# Minibinder substitutions against a DUF6883 domain protein

The target is a DUF6883 domain-containing protein from Chromatiaceae.

Target sequence: MRLPNANRAAIRPEKITHYLLSDDHPAGRHKARFFRACGFSKAAWKQLEAALLQHAVEHPVYEEQSTPFGVSYAIDGPLPSPDGRAPSIRAIWFLESGQNAPQFVTAYPLKARRN

Starting binder: NEAAEAVANLSPEERARVKRITKRIAREVKRSFEREGIEMPEDKKEAERAVARAILKNGLHKKSVMSIDPLVKTVMIFMMMLDDNW

Here is the predicted structure of the unmutated complex.
């Protein structure tokens, strides 16, 4: 299955500039190293935004978790990156009950899987 | 799950208020983790236990109408959603 209303998915700009691409954020510093090593930058932060939005449209939901306020969706798949690689990532989205636009929560690299 | 049903049956205004309280709890758990040098565990069950301990230690469960289990799961999601607001 696919992320519900993926064509309406939204990412808060601060999530990209102050978390995913920020070395100063305690919870995001490992993610920032990863995304910058892939060629993403704060100056061109919209490149990461576009890549994450496309990732959500193109890949199936791996796992969902219900809460009283909505459902979170984990989406696994390759993330085409400025350096020419497409590393596998997990992106987490939250679709709030009564809303029609999933909101970006976080993303991080997946290790290569062996069967 | 009576706590999840109680939230689902509230008016839109009451649900928004409970949601704001839950977001506030999530911020306080994040601050507790930062003060104690705790990183969120990657294992889901360990993460739930760590969040539950922080909620109970700081009395935050008393601010919510949800029982502890759905509160923990919701707080975990909200904590990840709030990581951009440092």
């Amino acid at each position: 299955m696919r992320l519900p209303n993926a064509n309406r998915a939204a990412i808060r700009p601060e999530k990209i500039t102050h978390y995913l691409l920020s070395d100063d954020h305690p919870a995001g510093r490992h993610k920032a190293r990863f995304f910058r090593a892939c060629g993403f930058s704060k100056a061109a932060w919209k490149q990461l935004e576009a890549a994450l939005l496309q990732h959500a449209v193109e890949h199936p939901v791996y796992e969902e978790q219900s809460t009283p306020f909505g459902v979170s969706y984990a989406i696994d798949g390759p993330l085409p990156s400025p350096d020419g690689r497409a590393p596998s990532i997990r992106a987490i989205w939250f679709l709030e009950s009564g809303q029609n636009a999933p909101q970006f929560v976080t993303a991080y690299p997946l290790k290569a899987r062996r069967n | 799950n009576e706590a999840a049903e109680a939230v689902a049956n509230l008016s839109p205004e009451e649900r928004a208020r409970v949601k704001r309280i839950t977001k506030r709890i999530a911020r306080e758990v994040k601050r507790s983790f930062e003060r104690e040098g705790i990183e969120m565990p990657e294992d889901k069950k360990e993460a739930e236990r760590a969040v539950a301990r922080a909620i109970l230690k700081n009395g935050l469960h008393k601010k919510s109408v949800m029982s502890i289990d759905p509160l923990v799961k919701t707080v975990m999601i909200f904590m990840m959603m709030l990581d951009d607001n440092w």

All structures and binding outcomes here are computed predictions, not measurements.

## 1. Val18Glu + Thr74His + Asp83Gly

In the starting binder, the first parent, Val18 and Thr74 rest against target Phe69, while loop residue Asp83 meets target Tyr19 and His25. The modelled interface deteriorates sharply, leaving no reliable pose. Charge or bulk beside the Phe69 ring may be costly, as may losing the Asp83 side chain.

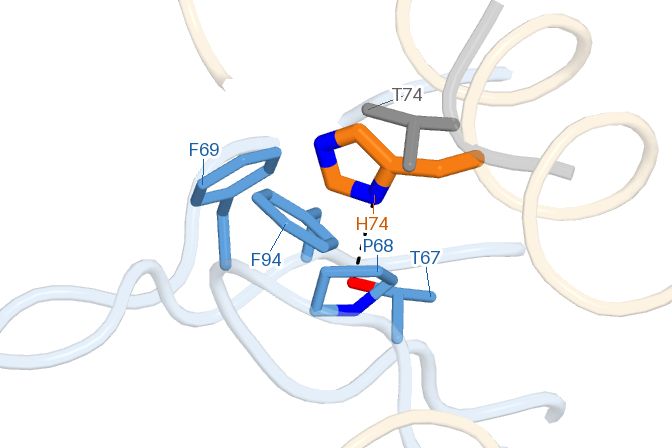
Thr74His near target Pro68, Phe69 and Phe94, with the old side chain gray, the new one orange and target residues blue. Each close-up shows one of several predicted models, with close polar atoms joined by dashes; the text goes by what most predictions agree on, which may be fewer bonds.

## 2. Arg15Ser + Lys19Asn + Trp86Leu

Binder Arg15 hydrogen-bonds to the target's Pro68 backbone, Lys19 touches target Phe69 and Glu96, and Trp86 lies on target His25. The candidate scores below the parent. Its placement is uncertain; the shorter side chains may fail to reach those partners.

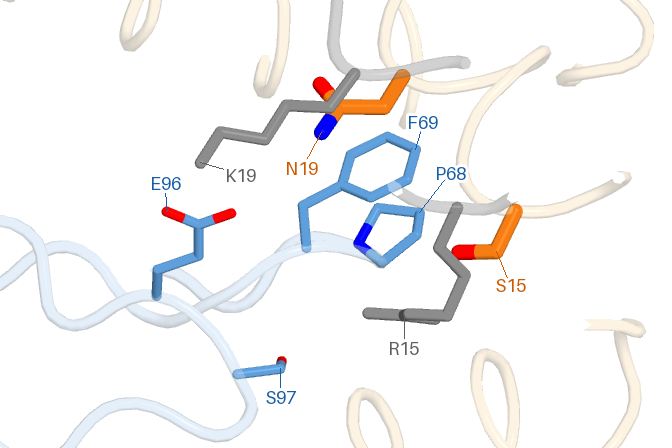
Lys19Asn and Arg15Ser near target Pro68, Phe69 and Glu96.

## 3. Glu42Asp + Asp84Ala + Trp86Gln

Binder Glu42 has no stable partner, Asp84 contacts target Arg12 and Lys15, and Trp86 touches target His25. The modelled interface improves, making this the parent. Asp42 forms a salt bridge with target Lys31 and packs against target Tyr108, which may outweigh the Arg12 and His25 contacts that Ala84 and Gln86 give up.

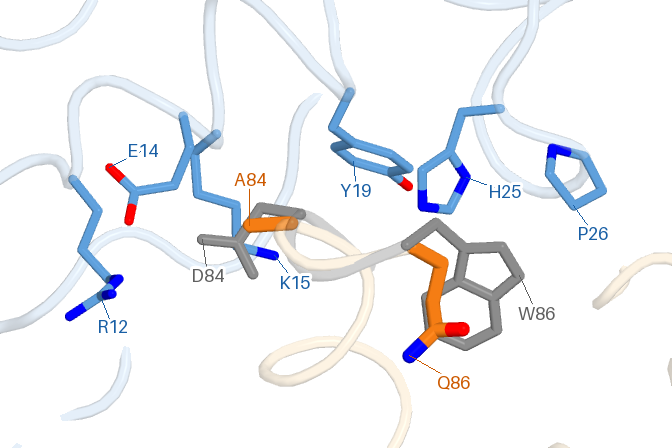
Asp84Ala and Trp86Gln near target Arg12, Lys15 and His25.

## 4. Ala4Ile + Asp43Glu + Pro70Val

None of these binder residues consistently touches the target. The candidate scores above the parent and replaces it. Ile4, in the first helix, covers target Ser66, Thr67 and Pro68, and Val70, in the fourth, also meets Pro68. Added nonpolar packing plausibly helps, while Glu43 has no steady partner in this model.

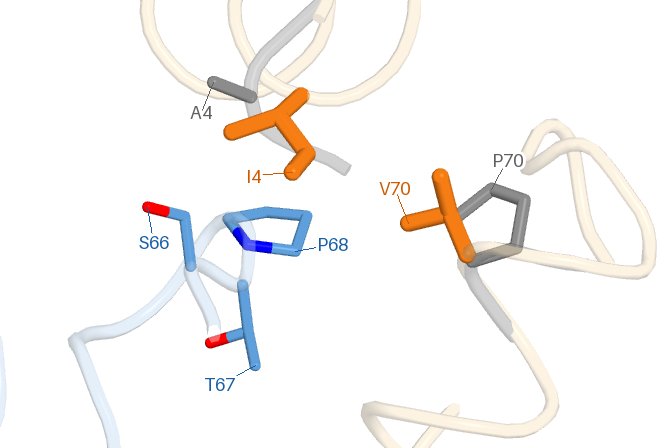
Ala4Ile and Pro70Val beside target Ser66, Thr67 and Pro68.

## 5. Lys19Glu

Lys19, in the binder's second helix, leans on target Phe69 and forms a salt bridge with target Glu96. The modelled interface holds level, and the parent stays. Glu19 still touches Phe69 while bringing like charges together, so the salt bridge seems dispensable.

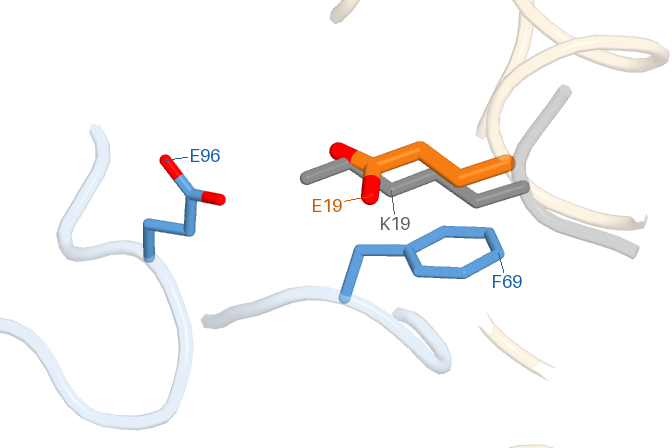
Lys19Glu beside target Phe69 and Glu96.

## 6. Lys19Arg + Met80Lys + Ala84Phe

Binder Lys19 meets target Phe69 and Glu96, Met80 meets target Lys15 and Val105, and Ala84 touches target Glu14 and Lys15. This candidate ties with the parent and is not kept. Arg19 preserves the old contacts, Lys80 loses Val105, and Phe84 adds target Arg12. Opposing effects could be cancelling.

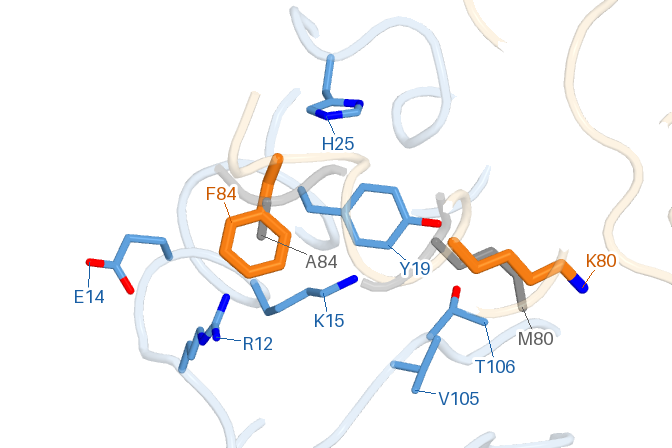
Ala84Phe and Met80Lys near target Arg12, Glu14, Lys15 and Val105.

## 7. Lys44Ser

From the binder's third helix, Lys44 pairs with target Glu63 and hydrogen-bonds to target Gln65. The result is essentially unchanged, so Lys44 remains. Ser44 reaches neither partner, but binder Glu48 picks up Gln65, perhaps compensating.

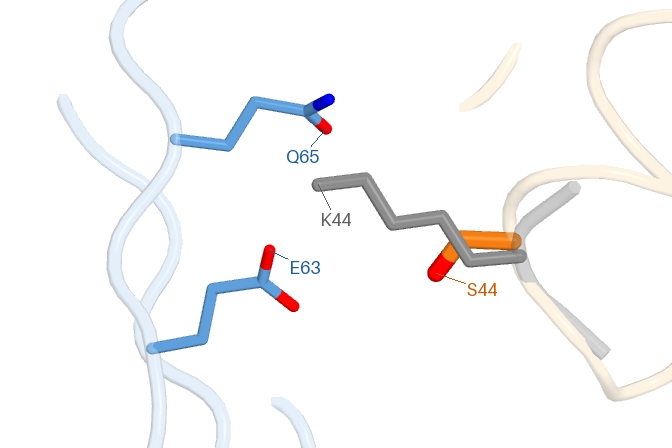
Lys44Ser near target Glu63 and Gln65.

## 8. Ile4Met

Binder Ile4 lies across target Ser66, Thr67 and Pro68. The candidate scores level with the parent, which stays. Met4 covers the same patch, suggesting that either nonpolar shape serves.

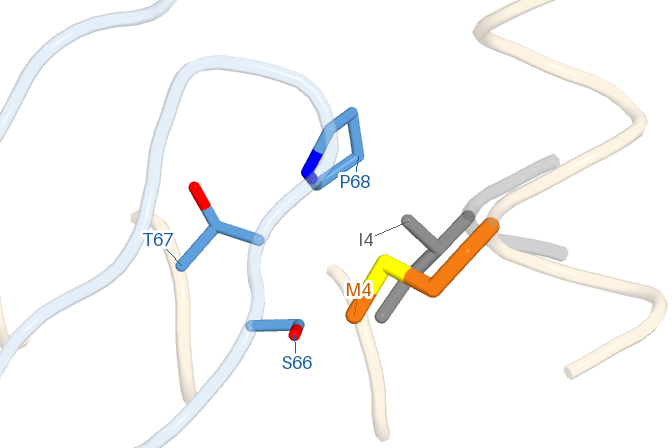
Ile4Met beside target Ser66, Thr67 and Pro68.

## 9. Ile4Arg + Glu39Arg + Lys73Ser

Binder Ile4 covers target Ser66 to Pro68, Glu39 pairs with target Arg29, and Lys73 rests on target Gln65. The candidate scores far below the parent, with no dependable pose. Arg39 could repel Arg29, though the other substitutions may also disrupt packing.

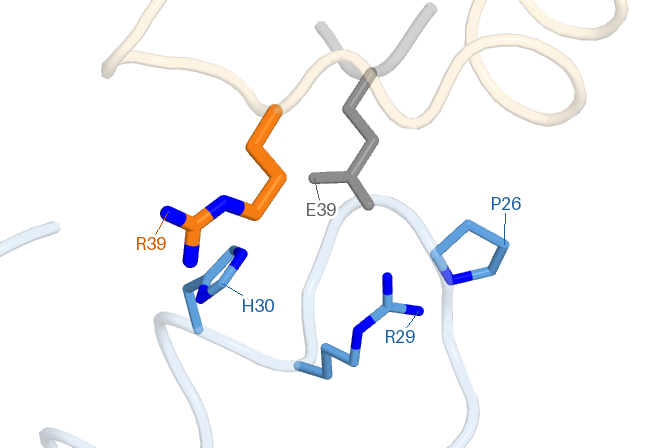
Glu39Arg, laid onto the parent's pose, near target Pro26, Arg29 and His30.

## 10. Met80Lys

Met80, in the binder's fourth helix, packs against target Val105 and makes a backbone hydrogen bond with target Lys15. The modelled interface improves, and this becomes the parent. Lys80 keeps the hydrogen bond and loses the packing, so its contacts do not explain the gain. The accompanying substitutions in candidate 6 may have masked the benefit.

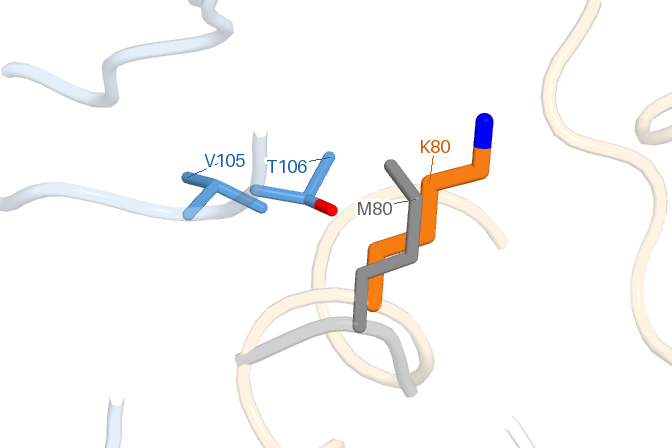
Met80Lys near target Val105 and Thr106.

## 11. Asp83Leu

Binder Asp83 sits against target Tyr19 and His25, with a backbone hydrogen bond to target Lys15. This single substitution makes the modelled interface deteriorate severely, and no credible pose remains. A nonpolar side chain probably suits these polar and basic neighbours much less well than an acid.

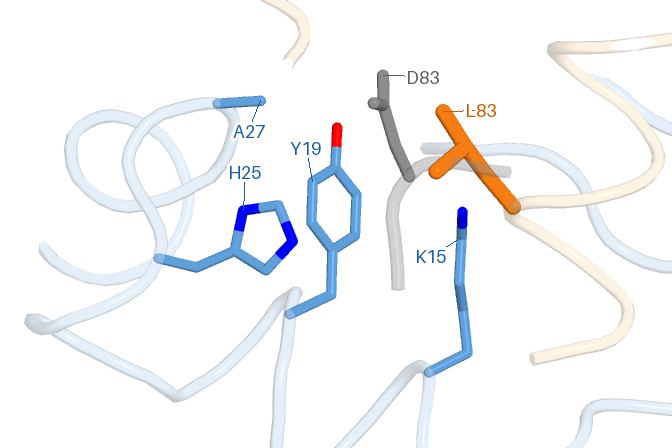
Asp83Leu among target Lys15, Tyr19 and His25.

## 12. Val18Thr + Glu34Lys + Asp83Leu

Binder Val18 touches target Phe69, Glu34 has no regular partner, and Asp83 meets target Lys15, Tyr19 and His25. The candidate falls far below the parent and cannot be placed reliably. Asp83Leu alone does as much, so little can be learned about the other substitutions.

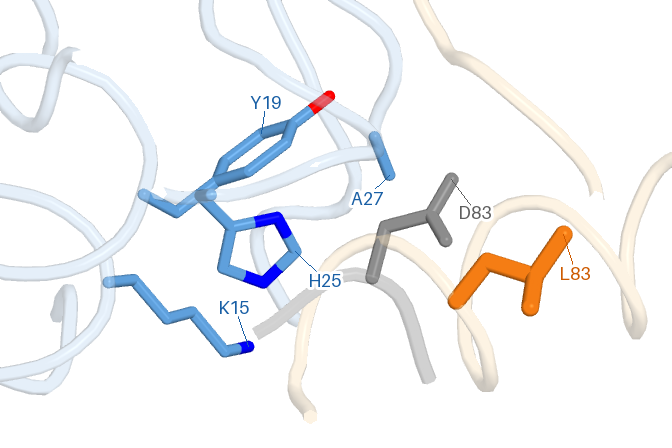
Asp83Leu near target Lys15, Tyr19, His25 and Ala27.

## 13. Glu43Ala

In the current parent, binder loop residue Glu43 forms a salt bridge with target Arg90. With alanine, the modelled interface deteriorates greatly and the pose becomes uncertain. That charge pair appears to be an anchor, although it was not evident when Glu43 first arrived.

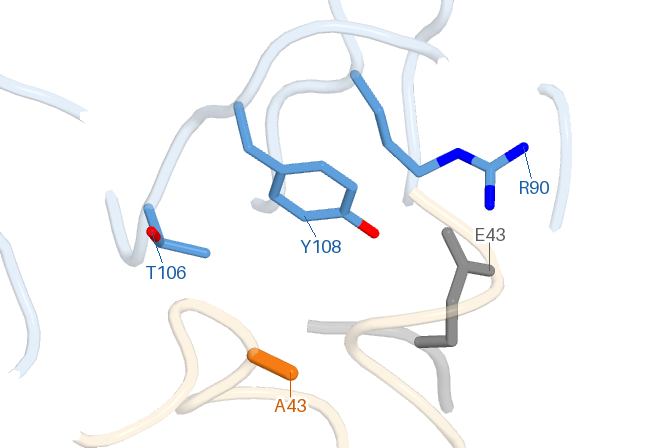
Glu43Ala, laid onto the parent's pose, near target Arg90 and Tyr108.

## 14. Arg15Asp + Glu39Ala + Ala84Tyr

Binder Arg15 lies on target Phe69, Glu39 pairs with target Arg29, and Ala84 makes a backbone hydrogen bond with target His25. The candidate scores far below the parent. Asp15 retains Phe69, Ala39 only grazes target Pro26, and Tyr84 packs against target Glu14 and His25. Losing the Arg29 bridge is a plausible cause, but is not tested alone.

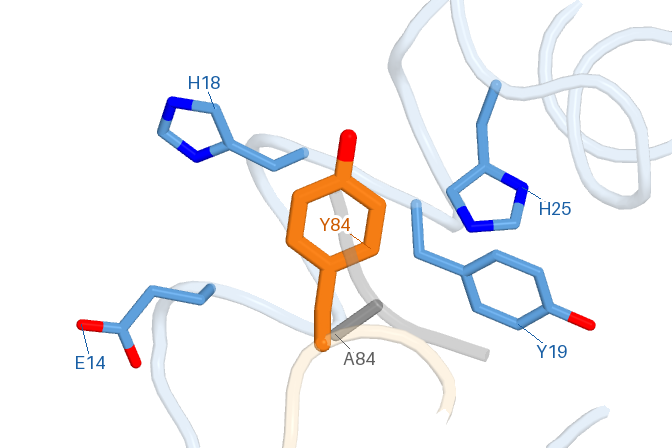
Ala84Tyr near target Glu14, His18, Tyr19 and His25.

## 15. Glu34Lys

Glu34, in the binder's second helix, makes no lasting target contact. The modelled interface is about the same, and the parent is retained. Lys34 also lacks a partner, which probably explains why charge reversal is tolerated.

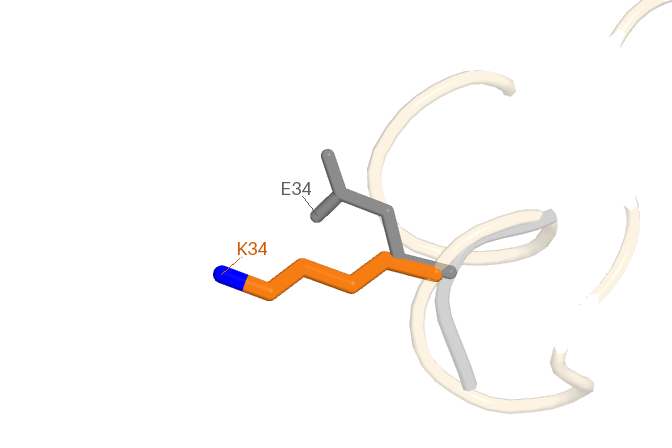
Glu34Lys, with no target residue close enough to draw.

## 16. Glu39Asp + Lys44Arg + Asp83Val

Binder Glu39 and Lys44 pair with target Arg29 and Glu63, respectively, while Asp83 meets target Lys15, Tyr19 and His25. A large deterioration follows, with no trustworthy pose. The first two substitutions conserve charge, so nonpolar Val83 is the leading suspect, echoing Leu83.

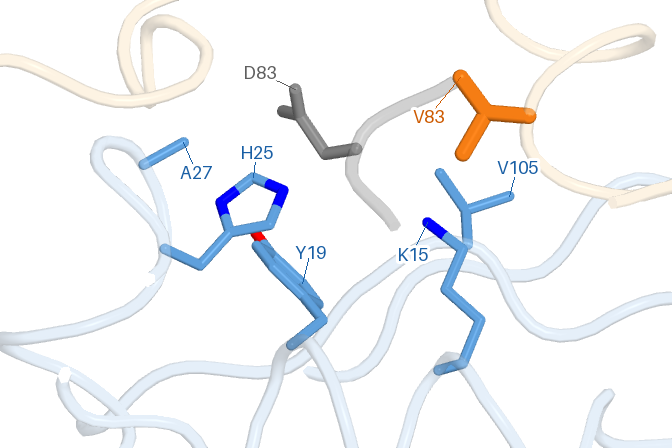
Asp83Val, laid onto the parent's pose, near target Lys15, Tyr19 and His25.

## 17. Ile4Phe + Lys80Met + Ala84Asp

Binder Ile4 covers target Ser66 to Pro68, while Lys80 and Ala84 make backbone hydrogen bonds with target Lys15 and His25, respectively. The candidate lands far below the parent. Phe4 keeps its patch and Met80 regains target Val105, but Asp84 loses contact and binder Asp83 leaves target Tyr19. Undoing Met80Lys and unsettling this loop may both contribute.

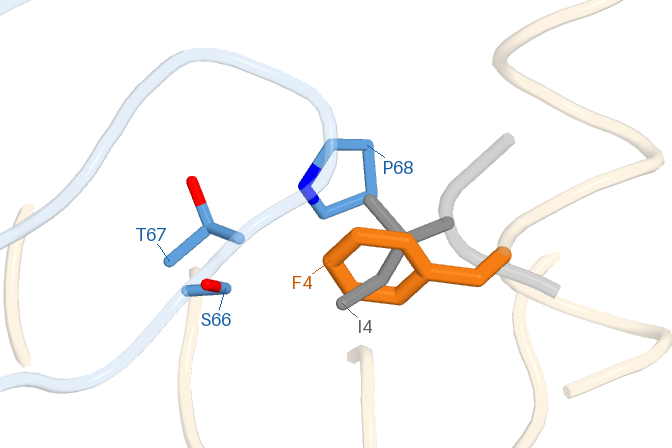
Ile4Phe beside target Ser66, Thr67 and Pro68.

## 18. Lys44Arg + Ile77Ala + Asp83Glu

Binder Lys44 pairs with target Glu63, Ile77 packs against target Ser72, Phe94 and Val105, and Asp83 meets target Lys15, Tyr19 and His25. The candidate scores on a par with the parent, which stands. Arg44 adds target Gln65, Ala77 keeps only Phe94, and Glu83 hydrogen-bonds to Tyr19. Retaining an acid at 83 seems acceptable, and the new polar contacts may offset lost packing.

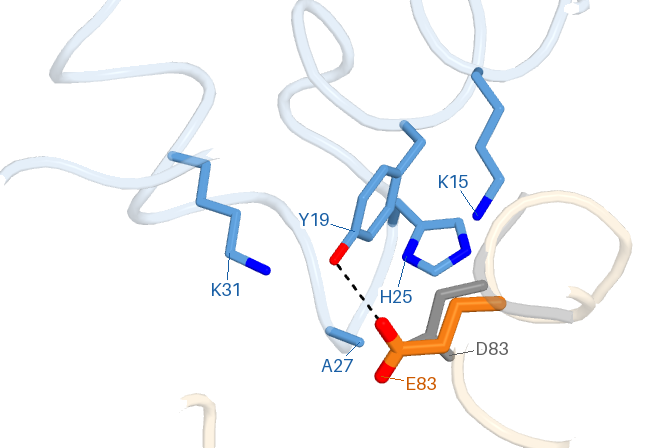
Asp83Glu near target Lys15, Tyr19, His25 and Lys31.

## What the predictions favor

Candidate 10 is the best design, with a confidently modelled interface that scores far above the start. It carries Ala4Ile + Glu42Asp + Asp43Glu + Pro70Val + Met80Lys + Asp84Ala + Trp86Gln.

Final binder: NEAIEAVANLSPEERARVKRITKRIAREVKRSFEREGIEMPDEKKEAERAVARAILKNGLHKKSVMSIDVLVKTVMIFMKMLDANQ

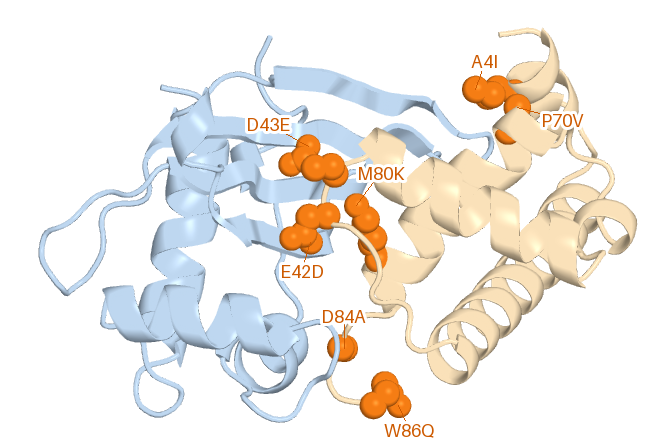
The final complex, with the target pale blue, the binder pale orange and side chains that differ from the start as orange spheres.

The predictions favor largely nonpolar packing around the target's Pro68 and Phe69, supplied by binder Ile4, Val7, Val18, Met66, Val70, Thr74 and Phe78. Methionine also serves at position 4. Binder Ile77 and Met81 cover target Phe94 and Val105, though Ala77 is tolerated in one combination.

They also favor acidic binder loops. Single substitutions give the clearest support for Glu43 facing target Arg90 and for Asp83 beside target Lys15, Tyr19 and His25, where glutamate also appears acceptable. Binder Glu39 and Asp42, facing target Arg29 and Lys31, are supported only by combined changes. Lysine is preferred to methionine at 80, for unclear reasons, while binder positions 19, 34 and 44 tolerate the single substitutions tried.

The changes to avoid for predicted binding are removing the acid at 43 or 83 and, less certainly, altering Glu39 or placing charge in the nonpolar patch at 4 or 18.